Student: The target is a DUF2288 domain-containing protein from Bacteriovoracales, and the site mixes acidic and basic side chains with exposed hydrophobic ones. How does an antibody Fv suit all of them at once?

The target sequence: MSKELKDKLKEEIDQASWAMLEDHYKRGAVFLVNKVELEDVGVALATDDTQKVKLWLDNEELVKVDEPHQKEWEKTANEKNFKFLIIQPYVLIQLLN

The starting Fv: VH: QVQLVQSGAEVKKPGSSVKVSCEASGVTFKYEAFSWVRQAPGQGLEWMGGIAIYSGLTNYAQKFQGRVTITADGLTSTVYMELSRLRSEDTAVYFCARILGFRSGGLGALAIWGQGTMVTVSA VL: DIQMTQSPSSLSASVGDRVTITCRASQSVDYQLNWYQQKPGKAPSLLIFSATLLRSGVPSRFSGSGSGTDFTLTISSLQPEDFATYYCQQDASSPQTFGQGTKVEIK

Predicted complex (target, then binder):
């Protein structure tokens, strides 16, 4: 089940600029995924795996995007610097490179 | 790579039924969700209903309630739309479309569309 | 049902023009608003989803804005291949209603 769901979510990862994400940031929906695979966080959210999500929040692998991020990323707002995955209501992002 | 291939054009008499198929390839079918949308000649797009395969949940527009049935066959990765008691105003191109993302409710953006199936209803 | 009203119904513009199409929902759909392009004889294609997120492969001259009830699709510099009909659609509630469409014609 979870491997198959992971493969589906991986297919739906796309790229975005900060300009595309900004309104979602303003509604508090944007979360940064650092080194963990984006689709692994997606599966955990989709299956309500609260233990994994809490672990990643505690160790800062999953971080709510805040003002310092916004200030940095608006400098290149129109460049596609992120990959993203939507697990409603959240928008999960990860830096390219 | 996801592709949706629909069954061929049909000519039907008023009062009959039509069943249009939509075969999905390149997917893990059980995690998919699909919508059916129609377009009468020269008209806009009209949402008819949808199905989320994982939950089995279906949604139908009230306009089509009692006349439309959306089903799926996991063995063939095929979604079906059946419309009964056909009238001349049901003449349209019928599209299936894959819903973006994992959606347990069967609502979402329509990312990949089938080629369309023309259904003509005439006496 | 949530009614979606597009404005204008049609427009004529020249290559290079900035084109703006609006979509109004009869009640709030938050960010759950999609835009599609349809060329004659073809299935629609998804341009923008979640109000502002551009589909992969869609030119950057397309952008979306708005939330709640009022939404805008913008083409910053119209190209000959953008001659098409554009539809908005909400996905917040069943039925997932479409706007009536906006036909964009090259002047």
């Amino acid at each position: 089940m979870s491997k198959e769901l992971k493969d589906k979510l991986k297919e739906e990862i796309d790229q975005a600029s900060w300009a595309m994400l900004e309104d979602h940031y303003k509604r508090g929906a944007v979360f940064l995924v650092n080194k963990v695979e984006l689709e692994d966080v997606g599966v955990a959210l989709a299956t309500d795996d609260t233990q994994k999500v809490k672990l990643w929040l505690d160790n800062e692998e999953l971080v709510k995007v805040d003002e310092p991020h916004q200030k940095e990323w608006e400098k290149t707002a129109n460049e596609k610097n992120f990959k993203f995955l939507i697990i409603q209501p959240y928008v999960l992002i990860q830096l390219l490179n | 790579q996801v592709q949706l291939v629909q069954s061929g054009a049909e000519v039907k008499k008023p009062g009959s039924s039509v069943k249009v198929s939509c075969e999905a390839s390149g997917v893990t079918f059980k995690y998919e969700a699909f919508s059916w949308v129609r377009q009468a000649p020269g008209q806009g797009l009209e949402w008819m209903g949808g199905i989320a395969i994982y939950s089995g949940l279906t949604n139908y527009a009230q306009k089509f309630q009692g006349r439309v049935t959306i089903t799926a066959d996991g063995l063939t990765s095929t979604v079906y739309m059946e419309l009964s008691r056909l009238r001349s105003e049901d003449t349209a191109v019928y599209f299936c479309a894959r819903i973006l993302g994992f959606r347990s409710g069967g609502l979402g953006a329509l990312a990949i569309w089938g080629q369309g199936t023309m259904v003509t209803v005439s006496a | 049902d949530i009614q979606m009203t597009q404005s204008p119904s049609s427009l004529s513009a020249s290559v290079g023009d900035r084109v703006t199409i609006t979509c109004r929902a009869s009640q709030s759909v938050d960010y759950q608003l999609n835009w599609y392009q349809q060329k004659p004889g073809k299935a629609p294609s998804l341009l923008i989803f979640s109000a502002t997120l551009l589909r992969s492969g869609v030119p950057s001259r397309f952008s979306g804005s708005g939330s709640g009830t009022d939404f805008t699709l913008t083409i910053s510099s119209l190209q000959p291949e953008d001659f098409a009909t554009y539809y908005c659609q909400q996905d917040a509630s069943s039925p997932q209603t479409f706007g009536q469409g906006t036909k964009v014609e090259i002047k």

Tutor: It has to offset the charges and cover the greasy surfaces without crowding them. Nothing here is measured: the structures and all effects on binding are a model's predictions. Numbering runs sequentially along each chain, not by an antibody scheme. Each variant is built on the incumbent, the best design so far.

Student: Would heavy-chain F to M at position 102, in CDR-H3, make a better binder?

Tutor: Probably not; predicted binding looks unchanged. The phenylalanine rests against target L5 and A46, while methionine keeps only L5. Heavy-chain G101 loses its hydrogen bond to target K8, but heavy-chain L100 settles against target E12 and light-chain Q32 bonds to target Q88. These shifts may cancel, and the starting design stays the incumbent.

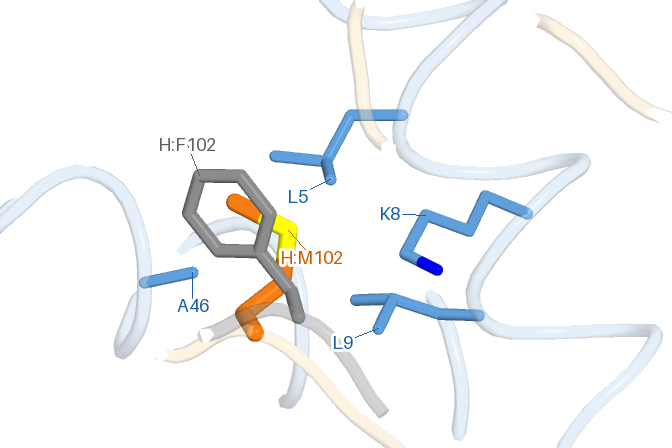
Heavy-chain F to M at position 102 near target L5, K8, L9 and A46, with the old side chain gray, the new one orange and target residues blue. Throughout, dashed lines are the polar contacts of just the one model drawn; the description keeps to bonds found in a majority of the models.

Student: With light-chain L to Y at position 54 and R to F at position 55, is the variant predicted to bind less well?

Tutor: Yes, less well. In CDR-L2, L54 lies against target M20 and R55 only grazes target D14. The variant has no reliable modelled placement. Adjacent aromatic rings may fit this loop poorly.

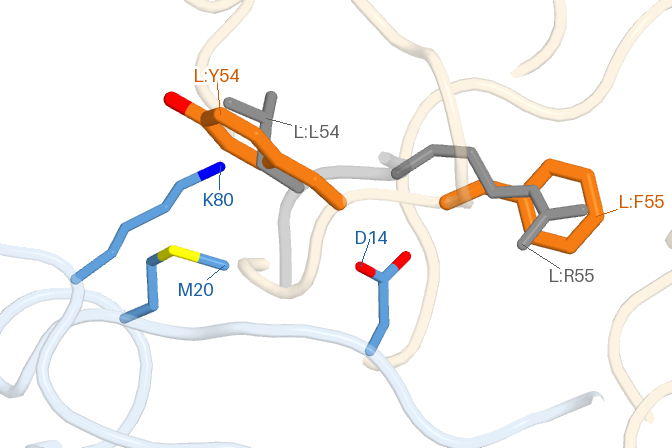
Light-chain L to Y at position 54 and R to F at position 55, with target D14, M20 and K80.

Student: After heavy-chain G to K at position 101 and R to H at position 103, does it hold on as well?

Tutor: No, its predicted hold is weaker. The G101 backbone hydrogen-bonds to target K8 and E12, and R103 bonds to target Q88. The new arrangement is uncertain, but a side chain at 101 might disturb that close backbone approach.

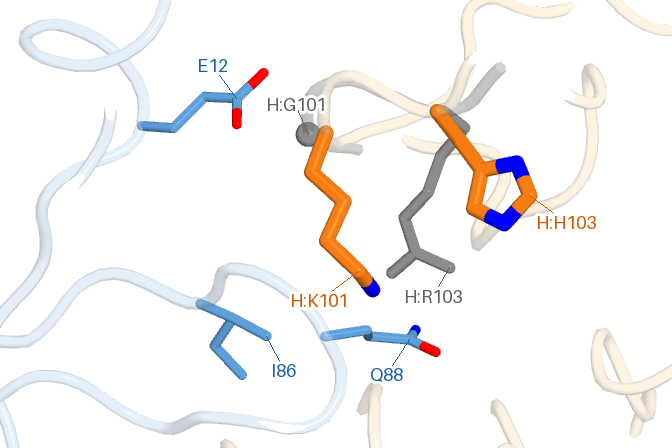
Heavy-chain G to K at position 101 and R to H at position 103, with target E12, I86 and Q88.

Student: Would heavy-chain Y to F at position 31, plus light-chain Y to I at position 31, strengthen the grip?

Tutor: No, the computed grip weakens. The heavy-chain tyrosine, in CDR-H1, covers target M1, E4, L5 and K8 and hydrogen-bonds to the M1 backbone. The light-chain one, in CDR-L1, leans on target H24 and R27. Losing a hydroxyl or a ring could matter, but no dependable structure shows which.

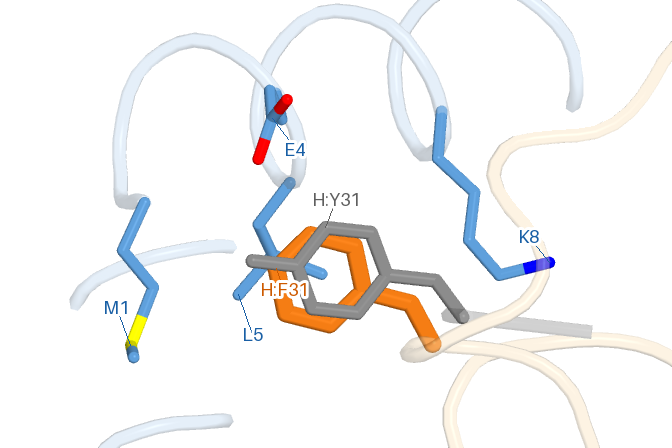
Heavy-chain Y to F at position 31, with target M1, E4, L5 and K8.

Student: Does binding go down with heavy-chain R to K at position 103 and light-chain Y to I at position 31?

Tutor: Yes, it is predicted to drop, and the binder's position becomes unclear. Lysine keeps the charge but may not reproduce arginine's bond to target Q88. Isoleucine appears in both this variant and the previous one, which casts suspicion on it without isolating it.

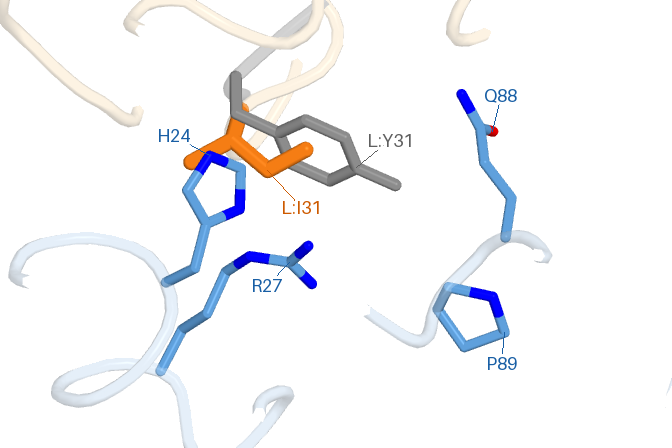
Light-chain Y to I at position 31, with target H24, R27, Q88 and P89.

Student: Do heavy-chain K to I at position 30 and F to G at position 102 weaken the interaction?

Tutor: Yes, the predicted interaction weakens. Isoleucine cannot make K30's salt bridge to target E4, and glycine has no side chain to cover target L5. Either loss could matter, and the complex is too uncertain to say more.

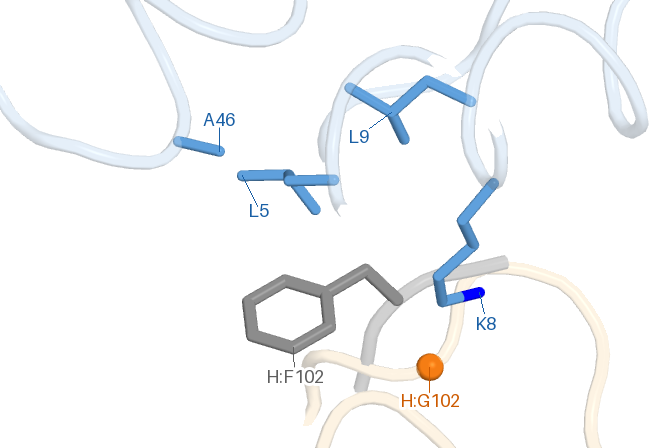
Heavy-chain F to G at position 102, with target L5, K8, L9 and A46.

Student: Would heavy-chain F to E at position 102, with light-chain F to Y at position 49, improve the binder?

Tutor: Probably not; the prediction looks worse and gives no trustworthy placement. Heavy-chain F102 faces target L5 and A46, and the light-chain framework residue F49 meets the strand residues F84 and I86 of the target. Both changes bring polar groups to greasy surfaces, where shedding water is presumably costly.

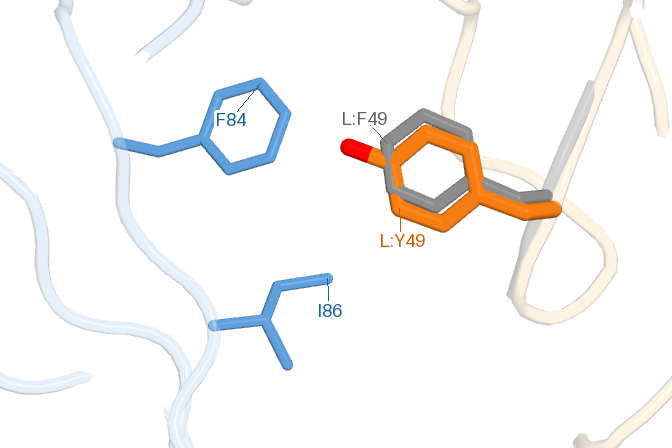
Light-chain F to Y at position 49, laid onto the earlier design's pose, with target F84 and I86.

Student: Does a variant with heavy-chain G to D at position 101 and light-chain L to W at position 53 bind less well?

Tutor: Yes, by prediction. Aspartate would put negative charge near target E12, and tryptophan may overfill the space that leucine occupies among target M20, F84 and I86. Without a settled structure, both are inferences.

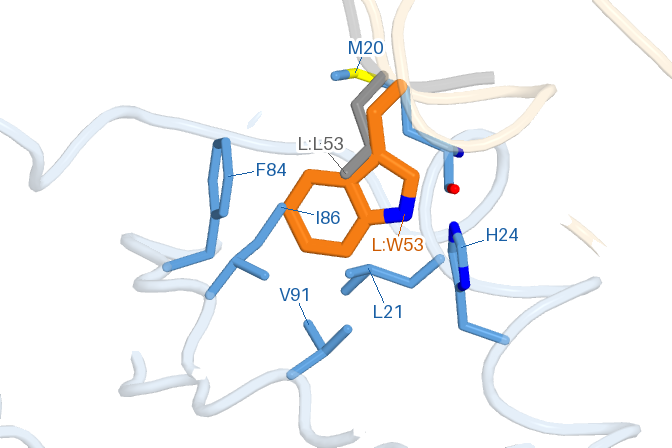
Light-chain L to W at position 53, with target M20, L21, H24, F84, I86 and V91.

Student: With light-chain S to V at position 56, does it still hold on as well?

Tutor: Yes, about as well in the prediction, so the incumbent stays. Serine bonds to target D14 through its backbone, which valine could also do. However, the variant's placement is doubtful, so the bond may not survive.

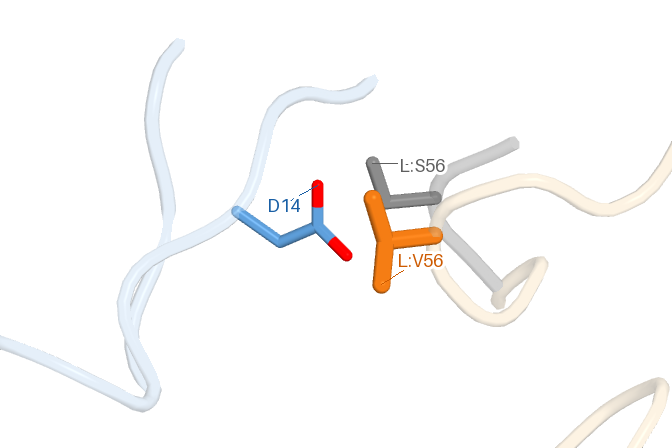
Light-chain S to V at position 56, with target D14.

Student: Would heavy-chain I to L at position 99 and L to K at position 100 strengthen the grip?

Tutor: Yes, predicted binding strengthens greatly, and this becomes the incumbent. Position 99 goes from no stable contact to brushing target K8. At 100, leucine only skims target E12, whereas lysine forms salt bridges with E12 and D14 and hydrogen-bonds to the E12 backbone. A positive charge meeting these acids is the likeliest explanation, though the changes come together.

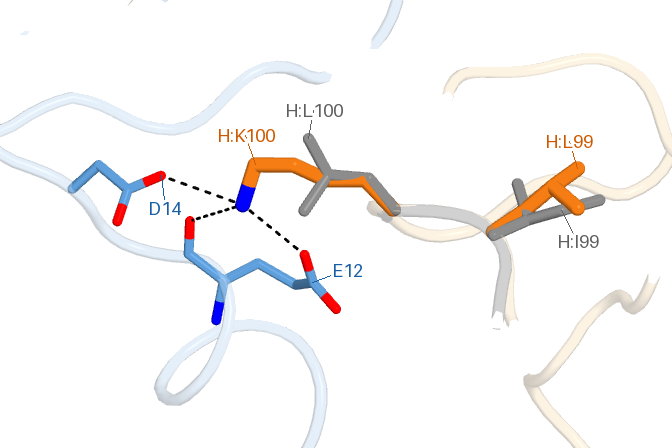
Heavy-chain L to K at position 100 and I to L at position 99, with target E12 and D14.

Student: Does binding go down after heavy-chain L to E at position 99 and light-chain L to T at position 53?

Tutor: Yes, predicted binding falls sharply, with no clear docking arrangement. Heavy-chain L99 hardly meets target K8, but glutamate adds negative charge to a loop facing acids. Light-chain L53 now nestles among target M20, H24, F84 and I86, which the smaller, polar threonine probably covers poorly.

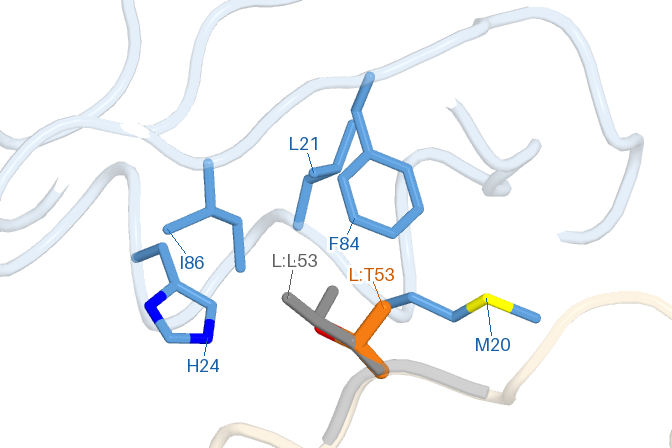
Light-chain L to T at position 53, laid onto the earlier design's pose, with target M20, L21, H24, F84 and I86.

Student: Do heavy-chain F to L at position 102 and light-chain Y to R at position 31 weaken the interaction?

Tutor: Yes, the computed interaction is far weaker. Leucine keeps target L5 but loses A46, as methionine does without evident cost. Arginine still touches target H24 and R27 and gains a salt bridge to D23, but puts its positive charge beside R27. Heavy-chain E32 also nears target E11 and E12. Repulsion may outweigh the new bridge.

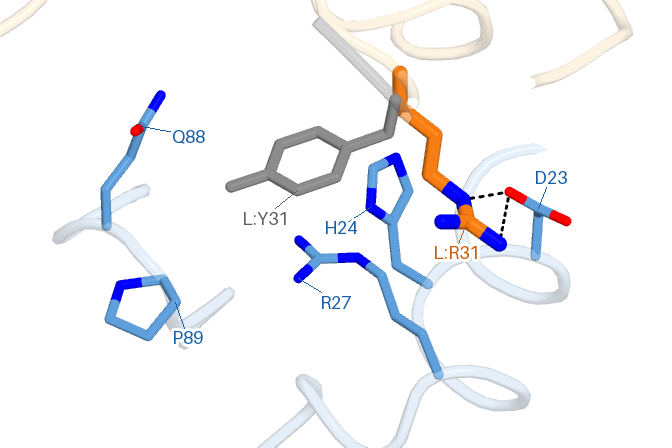
Light-chain Y to R at position 31, with target D23, H24, R27, Q88 and P89.

Student: Would light-chain Y to V at position 31 and S to I at position 50 make it better?

Tutor: Probably not; it is predicted to be worse. Valine still reaches target H24 and R27, though with less surface than a ring. Isoleucine keeps serine's backbone bond to target H24 and presses against H24 and I86, while light-chain F49 loses I86. The added bulk may simply displace a neighbor.

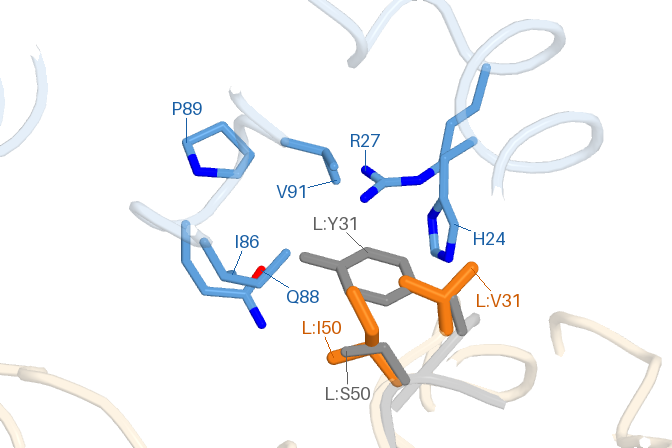
Light-chain Y to V at position 31 and S to I at position 50, with target H24, R27, I86, Q88, P89 and V91.

Student: With heavy-chain L to I at position 57 and light-chain R to K at position 55, does it bind less well?

Tutor: No, it is predicted to bind better, and both changes join the incumbent. Heavy-chain position 57, in CDR-H2, has no lasting target contact either way. Lysine loses arginine's faint touch on target D14, and heavy-chain E32 approaches the like-charged target E11. These contacts don't explain the gain.

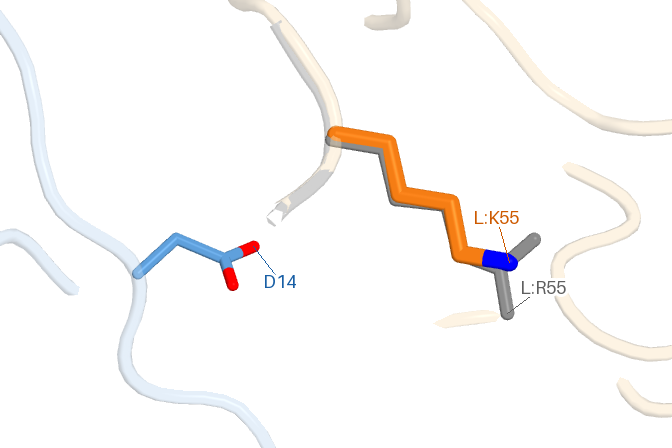
Light-chain R to K at position 55, with target D14.

Student: After heavy-chain G to H at position 101 and light-chain T to M at position 52, does it hold on as well?

Tutor: No, its predicted hold is much weaker, and its placement unresolved. Light-chain T52 hydrogen-bonds to target H24 and the M20 backbone, and methionine lacks its hydroxyl. Histidine may crowd the heavy-chain backbone where it meets target K8 and E12.

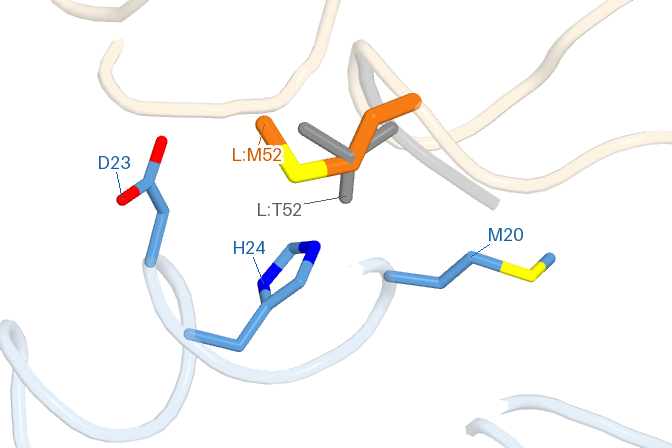
Light-chain T to M at position 52, with target M20, D23 and H24.

Student: Would light-chain L to Q at position 54 strengthen the grip?

Tutor: Yes, the predicted grip strengthens, making this the incumbent. Glutamine keeps leucine's contact with target M20 and adds a hydrogen bond to K80, in a target loop. It is the only change, so it earns the credit, probably because its amide reaches a polar partner while its stem still covers the methionine.

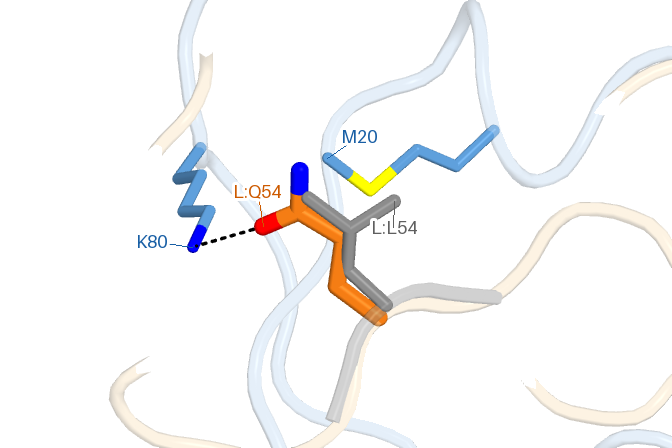
Light-chain L to Q at position 54, with target M20 and K80.

Student: Does binding go down with heavy-chain R to A at position 98 and K to L at position 100?

Tutor: Yes, steeply, in the prediction. R98 forms salt bridges with target E11 and E12, despite lying near K8, while alanine makes no sustained contact. Leucine at 100 merely rests on target E12, losing lysine's bonds to E12 and D14. This suggests the acids need positive partners, though each position's share is unknown.

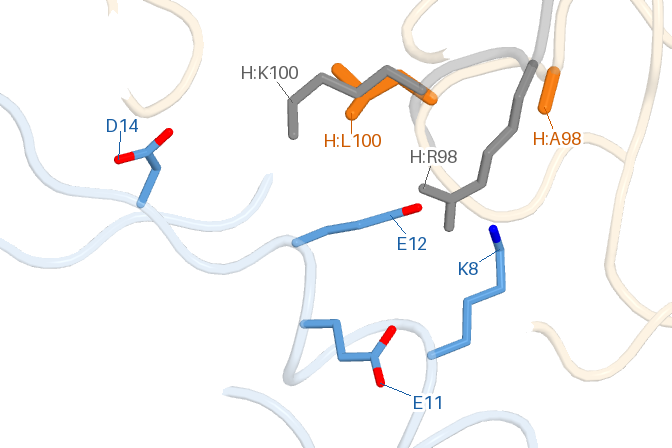
Heavy-chain K to L at position 100 and R to A at position 98, with target K8, E11, E12 and D14.

Student: Do heavy-chain Y to R at position 31 and light-chain T to D at position 52 weaken the interaction?

Tutor: Yes, the predicted interaction is far weaker, with no credible structure. Heavy-chain Y31 lies against target E4 and L5, and arginine would bring positive charge near target K8. Aspartate, unlike threonine, normally cannot donate a side-chain hydrogen bond to the target's M20 backbone. Either could be responsible.

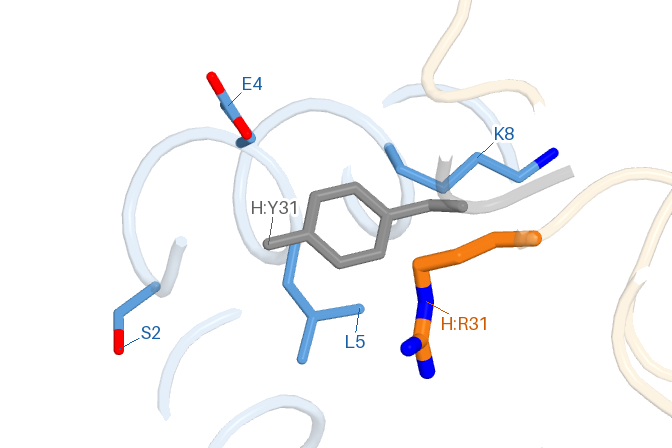
Heavy-chain Y to R at position 31, with target S2, E4, L5 and K8.

Student: Which design comes out best overall?

Tutor: The one carrying heavy-chain I57, L99 and K100 with light-chain Q54 and K55. Its interface is modelled with confidence, and it is predicted to bind far better than the starting Fv.

Its sequence: VH: QVQLVQSGAEVKKPGSSVKVSCEASGVTFKYEAFSWVRQAPGQGLEWMGGIAIYSGITNYAQKFQGRVTITADGLTSTVYMELSRLRSEDTAVYFCARLKGFRSGGLGALAIWGQGTMVTVSA VL: DIQMTQSPSSLSASVGDRVTITCRASQSVDYQLNWYQQKPGKAPSLLIFSATLQKSGVPSRFSGSGSGTDFTLTISSLQPEDFATYYCQQDASSPQTFGQGTKVEIK

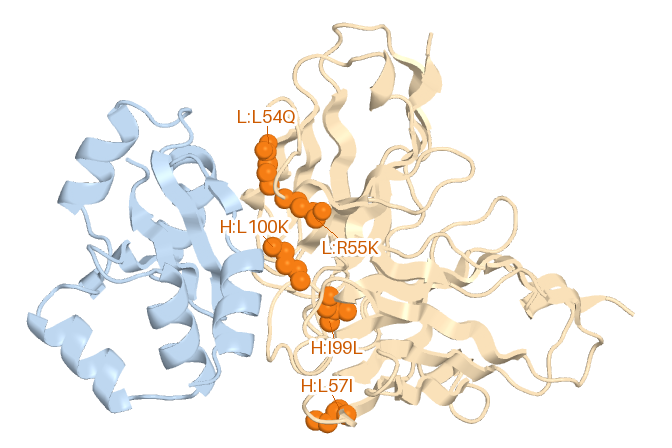
The whole final complex, with the target pale blue, the binder pale orange and side chains that differ from the start as orange spheres.

Student: So what does this target want from a binder?

Tutor: The predictions favor positive side chains at heavy-chain 98 and 100, facing target E11, E12 and D14, then glycine at 101 and a sizeable hydrophobic residue at 102 against target L5. Heavy-chain K30 and E32 pair with target E4 and K8, with Y31 lying against the same helix.

In the light chain, they favor hydrophobic F49 and L53 over target F84 and I86, and tyrosine at 31 against target H24 and R27. Small, hydrogen-bonding S50 and T52 suit target H24, and glutamine at 54 spans target M20 and K80.

They argue against removing the CDR-H3 positive charges, adding acids to that loop, putting polar groups on the hydrophobic patches, enlarging heavy-chain 101 or light-chain 50, 52 and 53, or placing a positive charge beside target R27. These warnings come from paired changes, so they are less certain for any single position.